Sequence changes in an antibody Fv against succinate dehydrogenase assembly factor 2

The target is succinate dehydrogenase assembly factor 2 from Alphaproteobacteria: MAEDLSRVQRLKYRAWRRGMRECDLVLGAFADVRLVGMSDAELDAFEALMEAPDDQLWTWILGTVEPDPEFAGPMLDQVIAFGREDLS

The starting antibody Fv, heavy chain then light, each numbered sequentially from its first residue: VH: EVQLVESGGGLVQPGGSLRLSCAASGFTSHLTKTHWVRQAPGKGLEWVASIRRYPVEISYADSVKGRFTISADTSKNTAYLQMNSLRAEDTAVYYCARGNFETPDFGTMAYWGQGTLVTVSS VL: DIQMTQSPSSLSASVGDRVTITCRASQSNDDYLAWYQQKPGKAPKLLIYSASTLQSGVPSRFSGSRSGTDFTLTISSLQPEDFATYYCQQDDDDTFTFGQGTKVEIK

This is the structural model for those sequences.
């Protein structure tokens, strides 16, 4: 068991407080729902994704600009899918 | 494409109650807000209430706080406006509107229904 | 609580004229502003969001701009179908205040 509740709580806090309303909402809501089930490697990937600048990240989430290869990958793909899905 | 259909309008006496429904069809993101916006005859637009399903956020205009309740039923893709203690000044066409994920704030009213008329008179 | 003061309340103009409508927010912020068009008996239609971004399918003669707390909708060459009432709307995340509206009449 590699879950660190303190780490998960810190990442949730960071995700909600990026400063751009759209990014806060997508990343914060994603973190609330998904982080607790992640492996350490997945948490590393999420933490790395959070280094992306908000204005660029938002263009990737919208799909208007191709993601920077540094941030492209399964974690970004999951965030994009989460923002577009209907949680019933 | 997203389509919104309001229902539940009608004639009601002051002090009465009505429940409006806004049925959505087509793909919508859980992050977008659903709004109720009203327009009294010959008057401008007035925002009434908003809801986001997750994370849950509900807000009301001051003119309706304590009397109106917005809610949503995710299994039916439907939002509701419960209107209690109705007054003559609540007479209006009530529109539902929905945000679009492709707008940056998720709350910009990109989709609108046809409106349903509520008349409050004795 | 942000108040929106929209001006003018009405105007008359000829086809081909440049028309300008202004909304002033009661305080400076980075919140989003949208412009809507409404024709009699119809639901409003989104024209512009984020102060200056044109909604898909809206003619390019419409544009929006911001200077501080002043927001402007411009119709560069008024067409007969532009006879309508226009509203600005501030999105303050938990309140969605509309301006009073501007009725545009064709001379």
């Amino acid at each position: 068991m590699a879950e660190d509740l303190s780490r998960v709580q810190r990442l949730k806090y960071r995700a909600w407080r990026r400063g751009m309303r759209e990014c806060d909402l997508v990343l914060g809501a994603f973190a609330d729902v998904r982080l607790v089930g992640m492996s350490d490697a997945e948490l590393d990937a999420f933490e790395a994704l959070m280094e992306a600048p908000d204005d660029q990240l938002w263009t990737w989430i919208l799909g208007t600009v191709e993601p920077d290869p540094e941030f492209a990958g399964p974690m970004l793909d999951q965030v994009i899918a989460f923002g577009r899905e209907d949680l019933s | 494409e997203v389509q919104l259909v309001e229902s539940g309008g009608g004639l009601v006496q002051p002090g009465g109650s009505l429940r409006l429904s806004c049925a959505a069809s087509g793909f919508t993101s859980h992050l977008t807000k659903t709004h109720w916006v009203r327009q009294a005859p010959g008057k401008g637009l007035e925002w009434v209430a908003s809801i986001r399903r997750y994370p849950v956020e509900i807000s009301y205009a001051d003119s309706v706080k304590g009397r109106f309740t917005i809610s949503a039923d995710t299994s039916k893709n439907t939002a509701y406006l419960q209107m209690n203690s109705l007054r003559a000044e609540d007479t209006a066409v009530y529109y539902c509107a929905r945000g679009n994920f492709e707008t940056p704030d998720f709350g910009t009213m990109a989709y609108w229904g046809q409106g349903t008329l509520v008349t409050v008179s004795s | 609580d942000i108040q929106m003061t929209q001006s003018p309340s009405s105007l008359s103009a000829s086809v081909g004229d440049r028309v300008t409508i202004t909304c002033r927010a009661s305080q400076s912020n980075d919140d989003y502003l949208a412009w809507y068009q409404q024709k009699p008996g119809k639901a409003p239609k989104l024209l512009i969001y984020s102060a200056s971004t044109l909604q898909s399918g809206v003619p390019s003669r419409f544009s929006g701009s911001r200077s501080g707390t002043d927001f402007t909708l411009t119709i560069s060459s008024l067409q007969p179908e532009d006879f309508a009432t226009y509203y600005c709307q501030q999105d303050d995340d938990d309140t969605f205040t509309f301006g009073q509206g501007t009725k545009v009449e064709i001379k």

All structures and binding outcomes described here are computed predictions; none has been measured in the laboratory.

The first mutant carries heavy N100S, in CDR-H3, and light D94N, in CDR-L3. Neither N100 nor D94 has a steady contact with the target in the starting design. After these two changes, the binder is predicted to show a gain in affinity over the starting design, and both are carried forward. S100 and N94 still touch nothing on the target. Elsewhere, heavy T28 now hydrogen-bonds to the target's D86 and heavy E57 forms a salt bridge with its R21, while light Y32 loses its packing on R21. The contacts do not show how the two changes bring this about, or which of them matters.

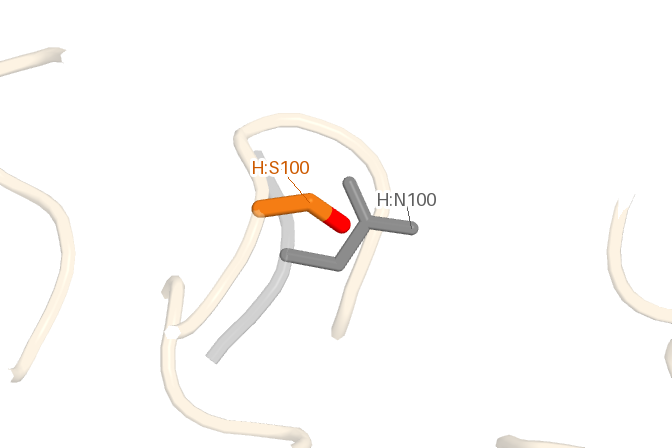
Heavy N100S in close-up, with the old side chain in gray and the new one in orange; no target residue, which would be blue, lies close enough to be drawn. Dashes in these pictures mark polar contacts in a single prediction; some don't hold up in repeat predictions, and the text doesn't count them.

The next mutant combines heavy F27Y, in CDR-H1, with heavy Y54L, in CDR-H2. F27 has no steady contact at this stage, whereas Y54 packs on the target's A29 and D32 and hydrogen-bonds to D32. Carrying these changes, the binder is predicted to bind worse than the best design so far, and they are dropped. Y27 gains a side-chain hydrogen bond to the backbone of the target's R84 and packs on R84 and D86, but L54 packs only on F82. Leucine has no hydroxyl with which to replace the bond to D32, which may explain part of the loss.

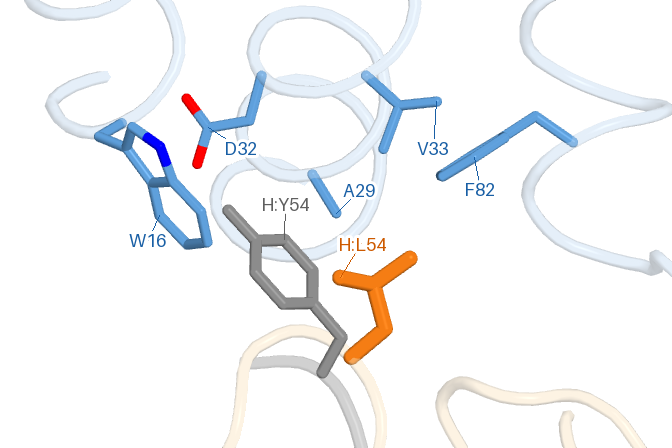
Heavy Y54L in close-up, with target residues W16, A29, D32, V33 and F82.

Three heavy-chain changes come next: S29A, E57D and F101M. The S29 side chain hydrogen-bonds to the backbone of the target's G83 and packs on R84; E57 pairs with R21; F101, in CDR-H3, packs on W58, I61, L62, G83 and R84. The predicted outcome for engagement of the target is a loss, and the best design so far stands. A29 only grazes E85 and L87, D57 reaches nothing, and M101 keeps only G83. Heavy H30 also loses its hydrogen bonds to E85. Alanine cannot make the side-chain hydrogen bond that serine made, a likely contributor, though the three changes are not separated.

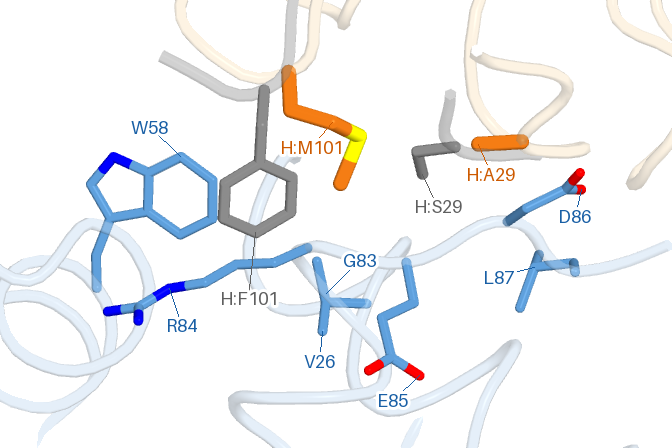
Heavy F101M and S29A in close-up, with target residues V26, W58, G83, R84, E85, D86 and L87.

Heavy F27Y returns in the following mutant, now with heavy P55Q in CDR-H2. F27 still lacks a steady contact, and P55 packs on the target's W16 and L25. For this variant, binding to the target probably deteriorates, according to the prediction, and neither change is kept. Y27 again bonds to the backbone of R84, and Q55 packs on W16 and hydrogen-bonds to D32, but its packing on L25 is gone. Heavy S29 loses both its contacts, and H30 its backbone pairing with E85. A polar glutamine may suit the greasy L25 less well than proline does.

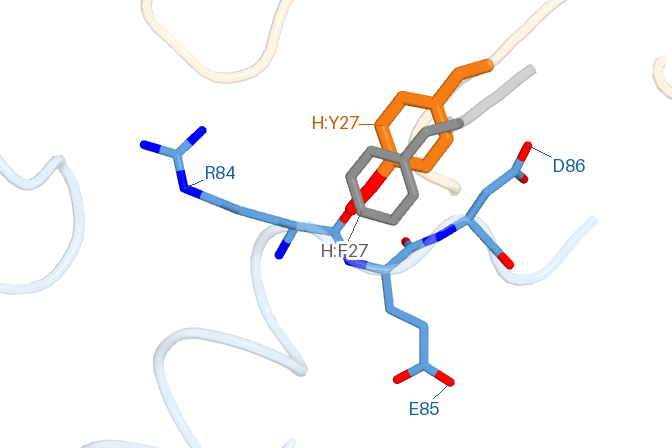
Heavy F27Y in close-up, with target residues R84, E85 and D86.

Another mutant carries four heavy-chain changes: T28H, L31Y, R52L and D105T. T28 hydrogen-bonds to the target's D86; L31 packs on L25, V26 and G83; R52 packs on L25 but sits near the like-charged R21; D105 pairs with R21 and hydrogen-bonds to E22 through its own backbone. Against the best design so far, this mutant is predicted to lose on binding by a wide margin, and it is set aside. The model gives no trustworthy placement, so no new contacts can be described. Tyrosine is much bulkier than the leucine it replaces at 31, which may be one cause among several.

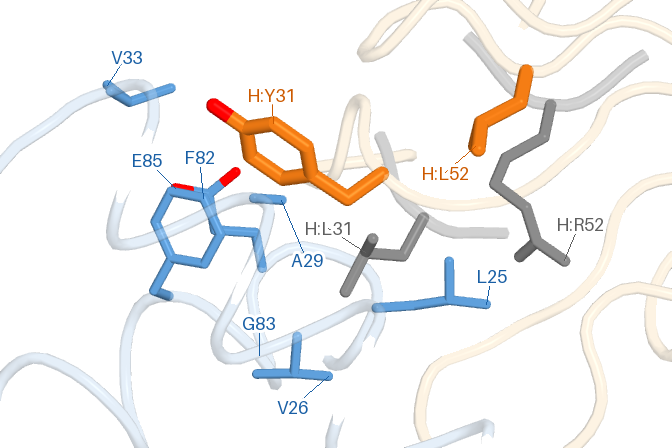
Heavy L31Y and R52L in close-up, with target residues L25, V26, A29, V33, F82, G83 and E85.

The heavy chain next takes F27V, F101S and D105E. F27 has no steady contact, F101 covers W58, I61, L62, G83 and R84, and D105 has its salt bridge to R21 and backbone bond to E22. With these changes, the binder is predicted to hold the target less firmly, so the design carried forward is unchanged. V27 touches nothing, S101 merely brushes G83 and R84, and E105 is left with a faint contact to E22. Heavy P104 picks up W58 and L62. Serine is probably too small and polar to stand in for phenylalanine against this largely hydrophobic surface.

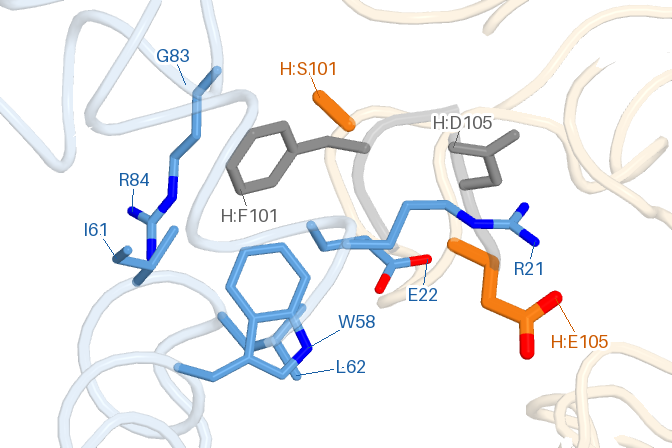
Heavy F101S and D105E in close-up, with target residues R21, E22, W58, I61, L62, G83 and R84.

A further mutant joins heavy R53P, S100N and D105N to light T95L. R53, in CDR-H2, forms a salt bridge with the target's D86, and D105 holds R21 and E22 as before; S100 and light T95 touch nothing. After these changes, the binder is expected to show a loss in affinity relative to the best design so far, and S100 stays. N105 keeps the backbone bond to E22 and hydrogen-bonds to R21, while P53, N100 and L95 have no steady contact. Heavy T28 and S29 also lose theirs. Proline carries no charge to pair with D86, a plausible part of the cost.

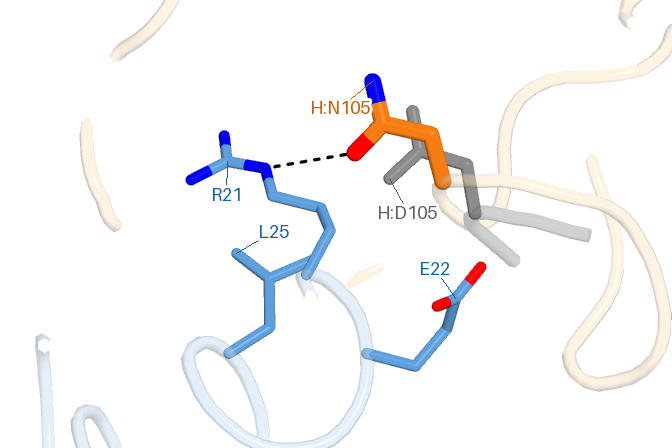
Heavy D105N in close-up, with target residues R21, E22 and L25.

Heavy Y54L is then tried again, this time with heavy F101H. Y54 packs on A29 and D32 and hydrogen-bonds to D32, and F101 spreads over W58, I61, L62, G83 and R84. Carrying both changes, the binder is predicted to bind worse than the best design so far, which is retained. L54 keeps only A29 and H101 only R84. The modelled pose shifts: heavy R98 gains a salt bridge with E85, while T28 and S29 lose their contacts. Histidine is more polar than phenylalanine and may be a poorer match for the hydrophobic residues around W58.

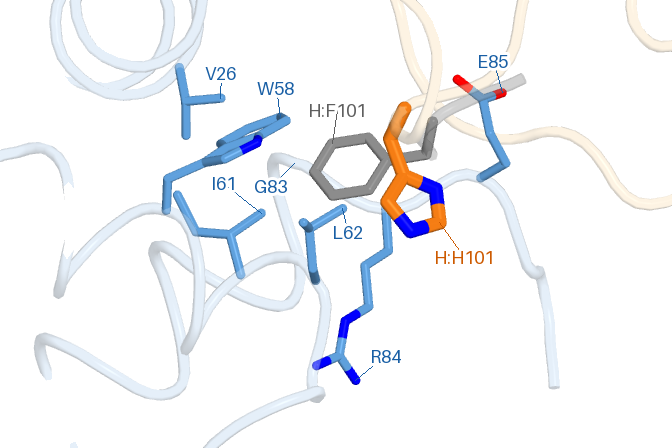
Heavy F101H in close-up, with target residues V26, W58, I61, L62, G83, R84 and E85.

The next pair is heavy L31V and F106I. L31 packs on the target's L25, V26 and G83, and F106, in CDR-H3, packs on E22, L25 and W58. The predicted outcome for engagement of the target is a large loss, and both changes are discarded. No dependable pose emerges, so the new contacts are unknown. Valine is shorter than leucine and may fill the space beside L25 and V26 less well, but the share of each change cannot be told.

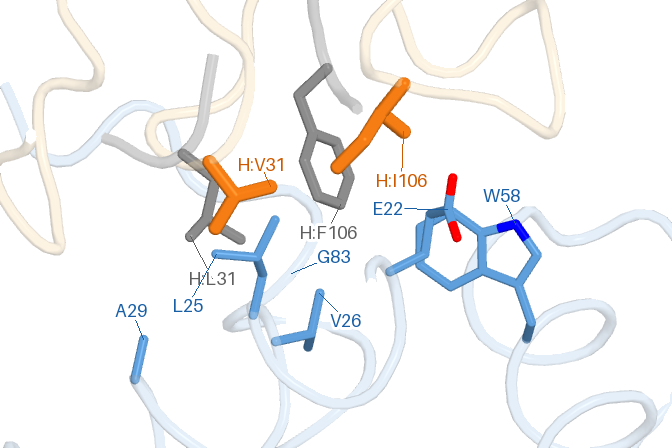
Heavy F106I and L31V in close-up, with target residues E22, L25, V26, A29, W58 and G83.

Four heavy-chain changes follow: T32I, S100N, E102D and D105E. T32 and S100 have no steady contact, E102 lightly touches the target's L62 and R84, and D105 has its salt bridge to R21 and backbone bond to E22. For this variant, binding to the target probably improves, by prediction, and all four are carried forward, which returns position 100 to its starting asparagine. I32, N100 and D102 make no steady contact, and E105 only skims E22. In exchange, F106 bonds to E22 through its backbone, and light Y32 packs on R21 and hydrogen-bonds to E22. Heavy T28 and Y54 lose hydrogen bonds to D86 and D32. The contacts do not single out a cause.

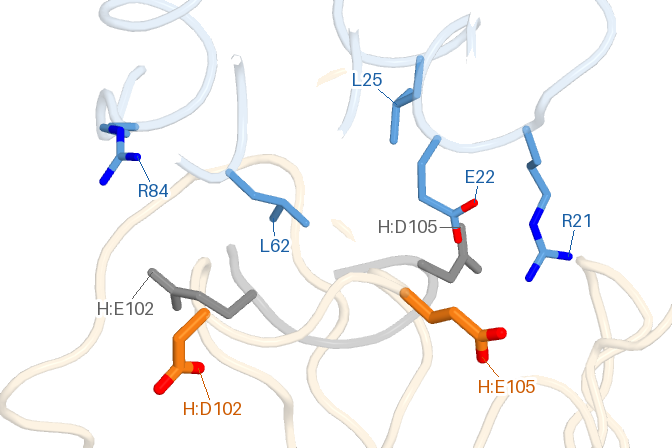
Heavy D105E and E102D in close-up, with target residues R21, E22, L25, L62 and R84.

On this new background come heavy P104Y and E105K. P104 packs on the target's W58, and E105 barely reaches E22. Against the best design so far, the mutant is predicted to tie on binding, so it does not replace it. Y104 spreads over V26, W58, I61 and L62, and K105 forms a salt bridge with E22, as opposite charges allow. Yet F106 loses its backbone bond to E22 and F101 its packing on I61, and these losses may offset the gains.

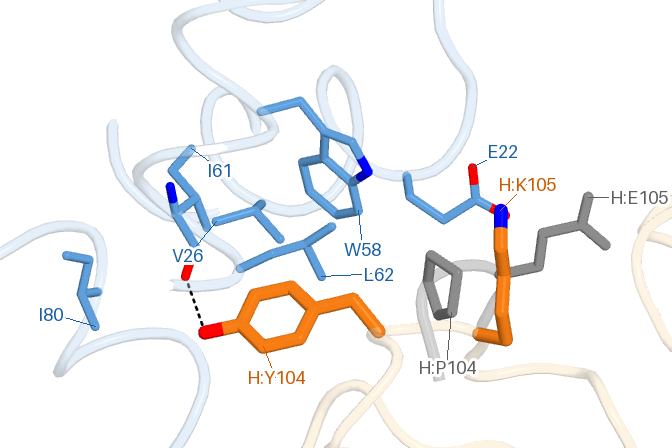
Heavy P104Y and E105K in close-up, with target residues E22, V26, W58, I61, L62 and I80.

Three neighboring changes in CDR-H3 are then made together: E105V, F106L and G107S. E105 just touches E22; F106 packs on E22, L25, V26 and W58 and bonds to E22 through its backbone; G107 touches nothing. With these changes, the binder is predicted to hold the target more firmly, and all three are carried forward. V105 lightly meets R21 and E22, L106 keeps only W58, and S107 hydrogen-bonds to R21. Light D91 also bonds to R21 through its backbone. Serine brings a polar side chain that glycine lacks, which may help at R21, although no change is tested alone.

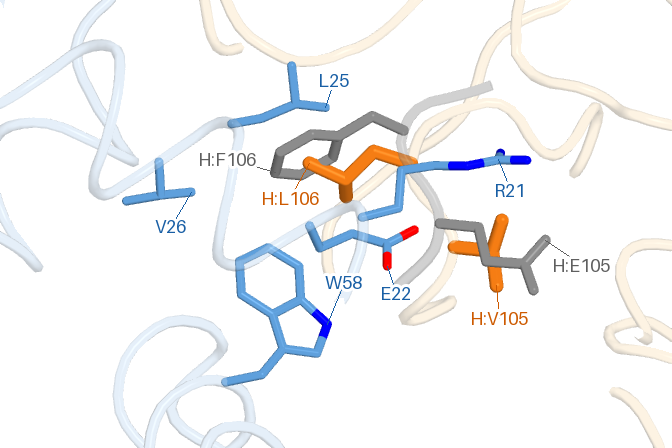
Heavy F106L and E105V in close-up, with target residues R21, E22, L25, V26 and W58.

The following mutant has heavy Y54F with light T53S and T95L. Y54 now packs on the target's A29, V33, F82 and L87, while light T53 and T95 touch nothing. After these changes, the binder is predicted to show a loss in affinity relative to the best design so far, and none is kept. F54 retains V33 and L87 only, and S53 and L95 remain without contact. Light D93 loses its salt bridge with R21, and the loss of that charge pairing may weigh as much as anything at position 54.

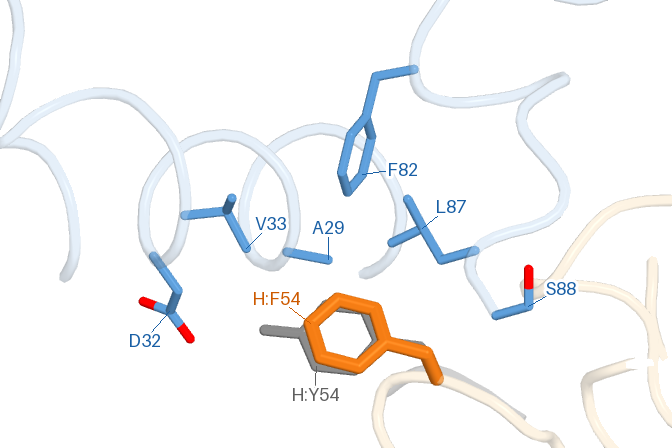
Heavy Y54F in close-up, with target residues A29, D32, V33, F82, L87 and S88.

Heavy S29K and H30L are paired next. The S29 side chain hydrogen-bonds to the backbone of G83 and packs on R84. H30 packs on F82, E85, D86 and L87, with its side chain bonded to the backbone of F82 and its own backbone paired with that of E85. Carrying these changes, the binder is predicted to bind worse than the best design so far, and they go no further. K29 gains a salt bridge with D86, but L30 packs only on D86 and L87. Leucine's side chain cannot hydrogen-bond, which probably contributes.

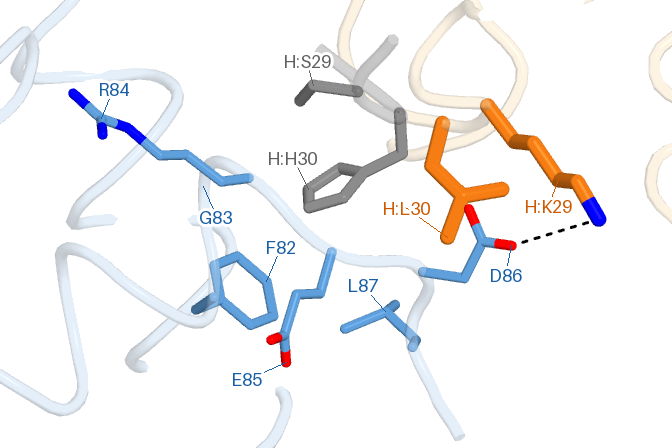
Heavy H30L and S29K in close-up, with target residues F82, G83, R84, E85, D86 and L87.

Another mutant takes heavy T28I and R53Q with light D92Q and D93E. T28 packs on D86, R53 forms a salt bridge with D86, D92 grazes R21, and D93 packs on and pairs with R21. The predicted outcome for engagement of the target is a loss, and the design carried forward does not change. I28 lightly touches E85 and D86, while Q53, Q92 and E93 have no steady contact. Glutamine is neutral and cannot replace arginine's charge opposite D86, a likely part of the loss.

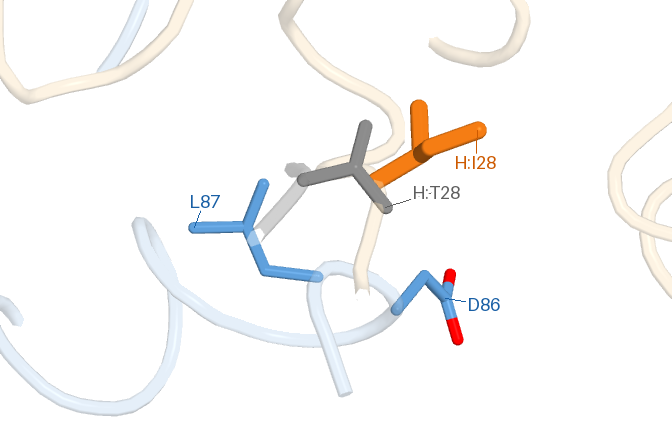
Heavy T28I in close-up, with target residues D86 and L87.

The last mutant joins heavy T28K, V105Y and L106K to light Y32Q. T28 packs on D86, V105 lightly touches R21 and E22, L106 packs on W58, and light Y32 packs on R21. For this variant, binding to the target probably deteriorates badly, by prediction, and all four changes are rejected. There is no reliable pose from which to read contacts. A charged lysine is an unlikely substitute for leucine against W58, but the other changes may matter as much.

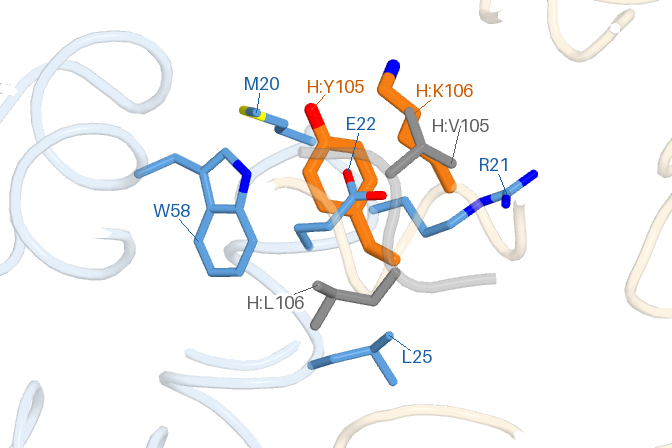
Heavy V105Y and L106K in close-up, with the variant laid onto the earlier design's pose and target residues M20, R21, E22, L25 and W58.

The overall best is therefore the mutant that introduced heavy E105V, F106L and G107S. Relative to the start it carries heavy T32I, E102D, D105V, F106L and G107S and light D94N. It is predicted to bind far better than the starting design, with moderate confidence in its modelled interface.

The final design, heavy chain then light: VH: EVQLVESGGGLVQPGGSLRLSCAASGFTSHLIKTHWVRQAPGKGLEWVASIRRYPVEISYADSVKGRFTISADTSKNTAYLQMNSLRAEDTAVYYCARGNFDTPVLSTMAYWGQGTLVTVSS VL: DIQMTQSPSSLSASVGDRVTITCRASQSNDDYLAWYQQKPGKAPKLLIYSASTLQSGVPSRFSGSRSGTDFTLTISSLQPEDFATYYCQQDDDNTFTFGQGTKVEIK

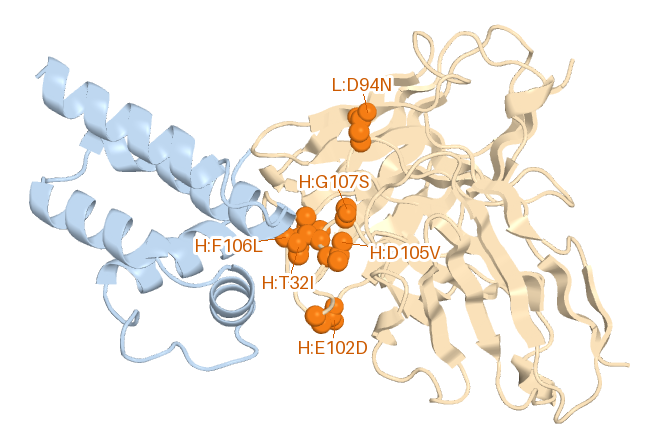
The whole final complex, with the target in pale blue, the binder in pale orange and the side chains that differ from the start as orange spheres.

For this target, the predictions favor a heavy chain that carries most of the interface. In CDR-H1, they favor a small polar residue at 29 and histidine at 30, both bonding to the target's 82–85 backbone, and leucine at 31 against L25 and V26; the larger and the smaller replacement at 31 both came with large losses. In CDR-H2, they favor arginine at 53 opposite D86, tyrosine at 54 and proline at 55. In CDR-H3, they favor a large aromatic at 101, where methionine, serine and histidine all accompanied losses, and leucine at 106 on W58, with serine at 107 near R21. Position 105 is more permissive: its salt bridge to R21 proved dispensable in the model, though threonine and tyrosine there accompanied large losses. On the light chain, tyrosine at 32 and aspartates at 91 and 93 gather around R21. What the predictions advise against is neutralizing R53, trimming F101 or Y54, or resizing L31. New contacts alone are no guide, since tyrosine at 27 and lysine at 29 gained them in mutants predicted to be worse. Nearly all of these changes were made in combination, so each preference is a lead to test singly rather than a settled rule.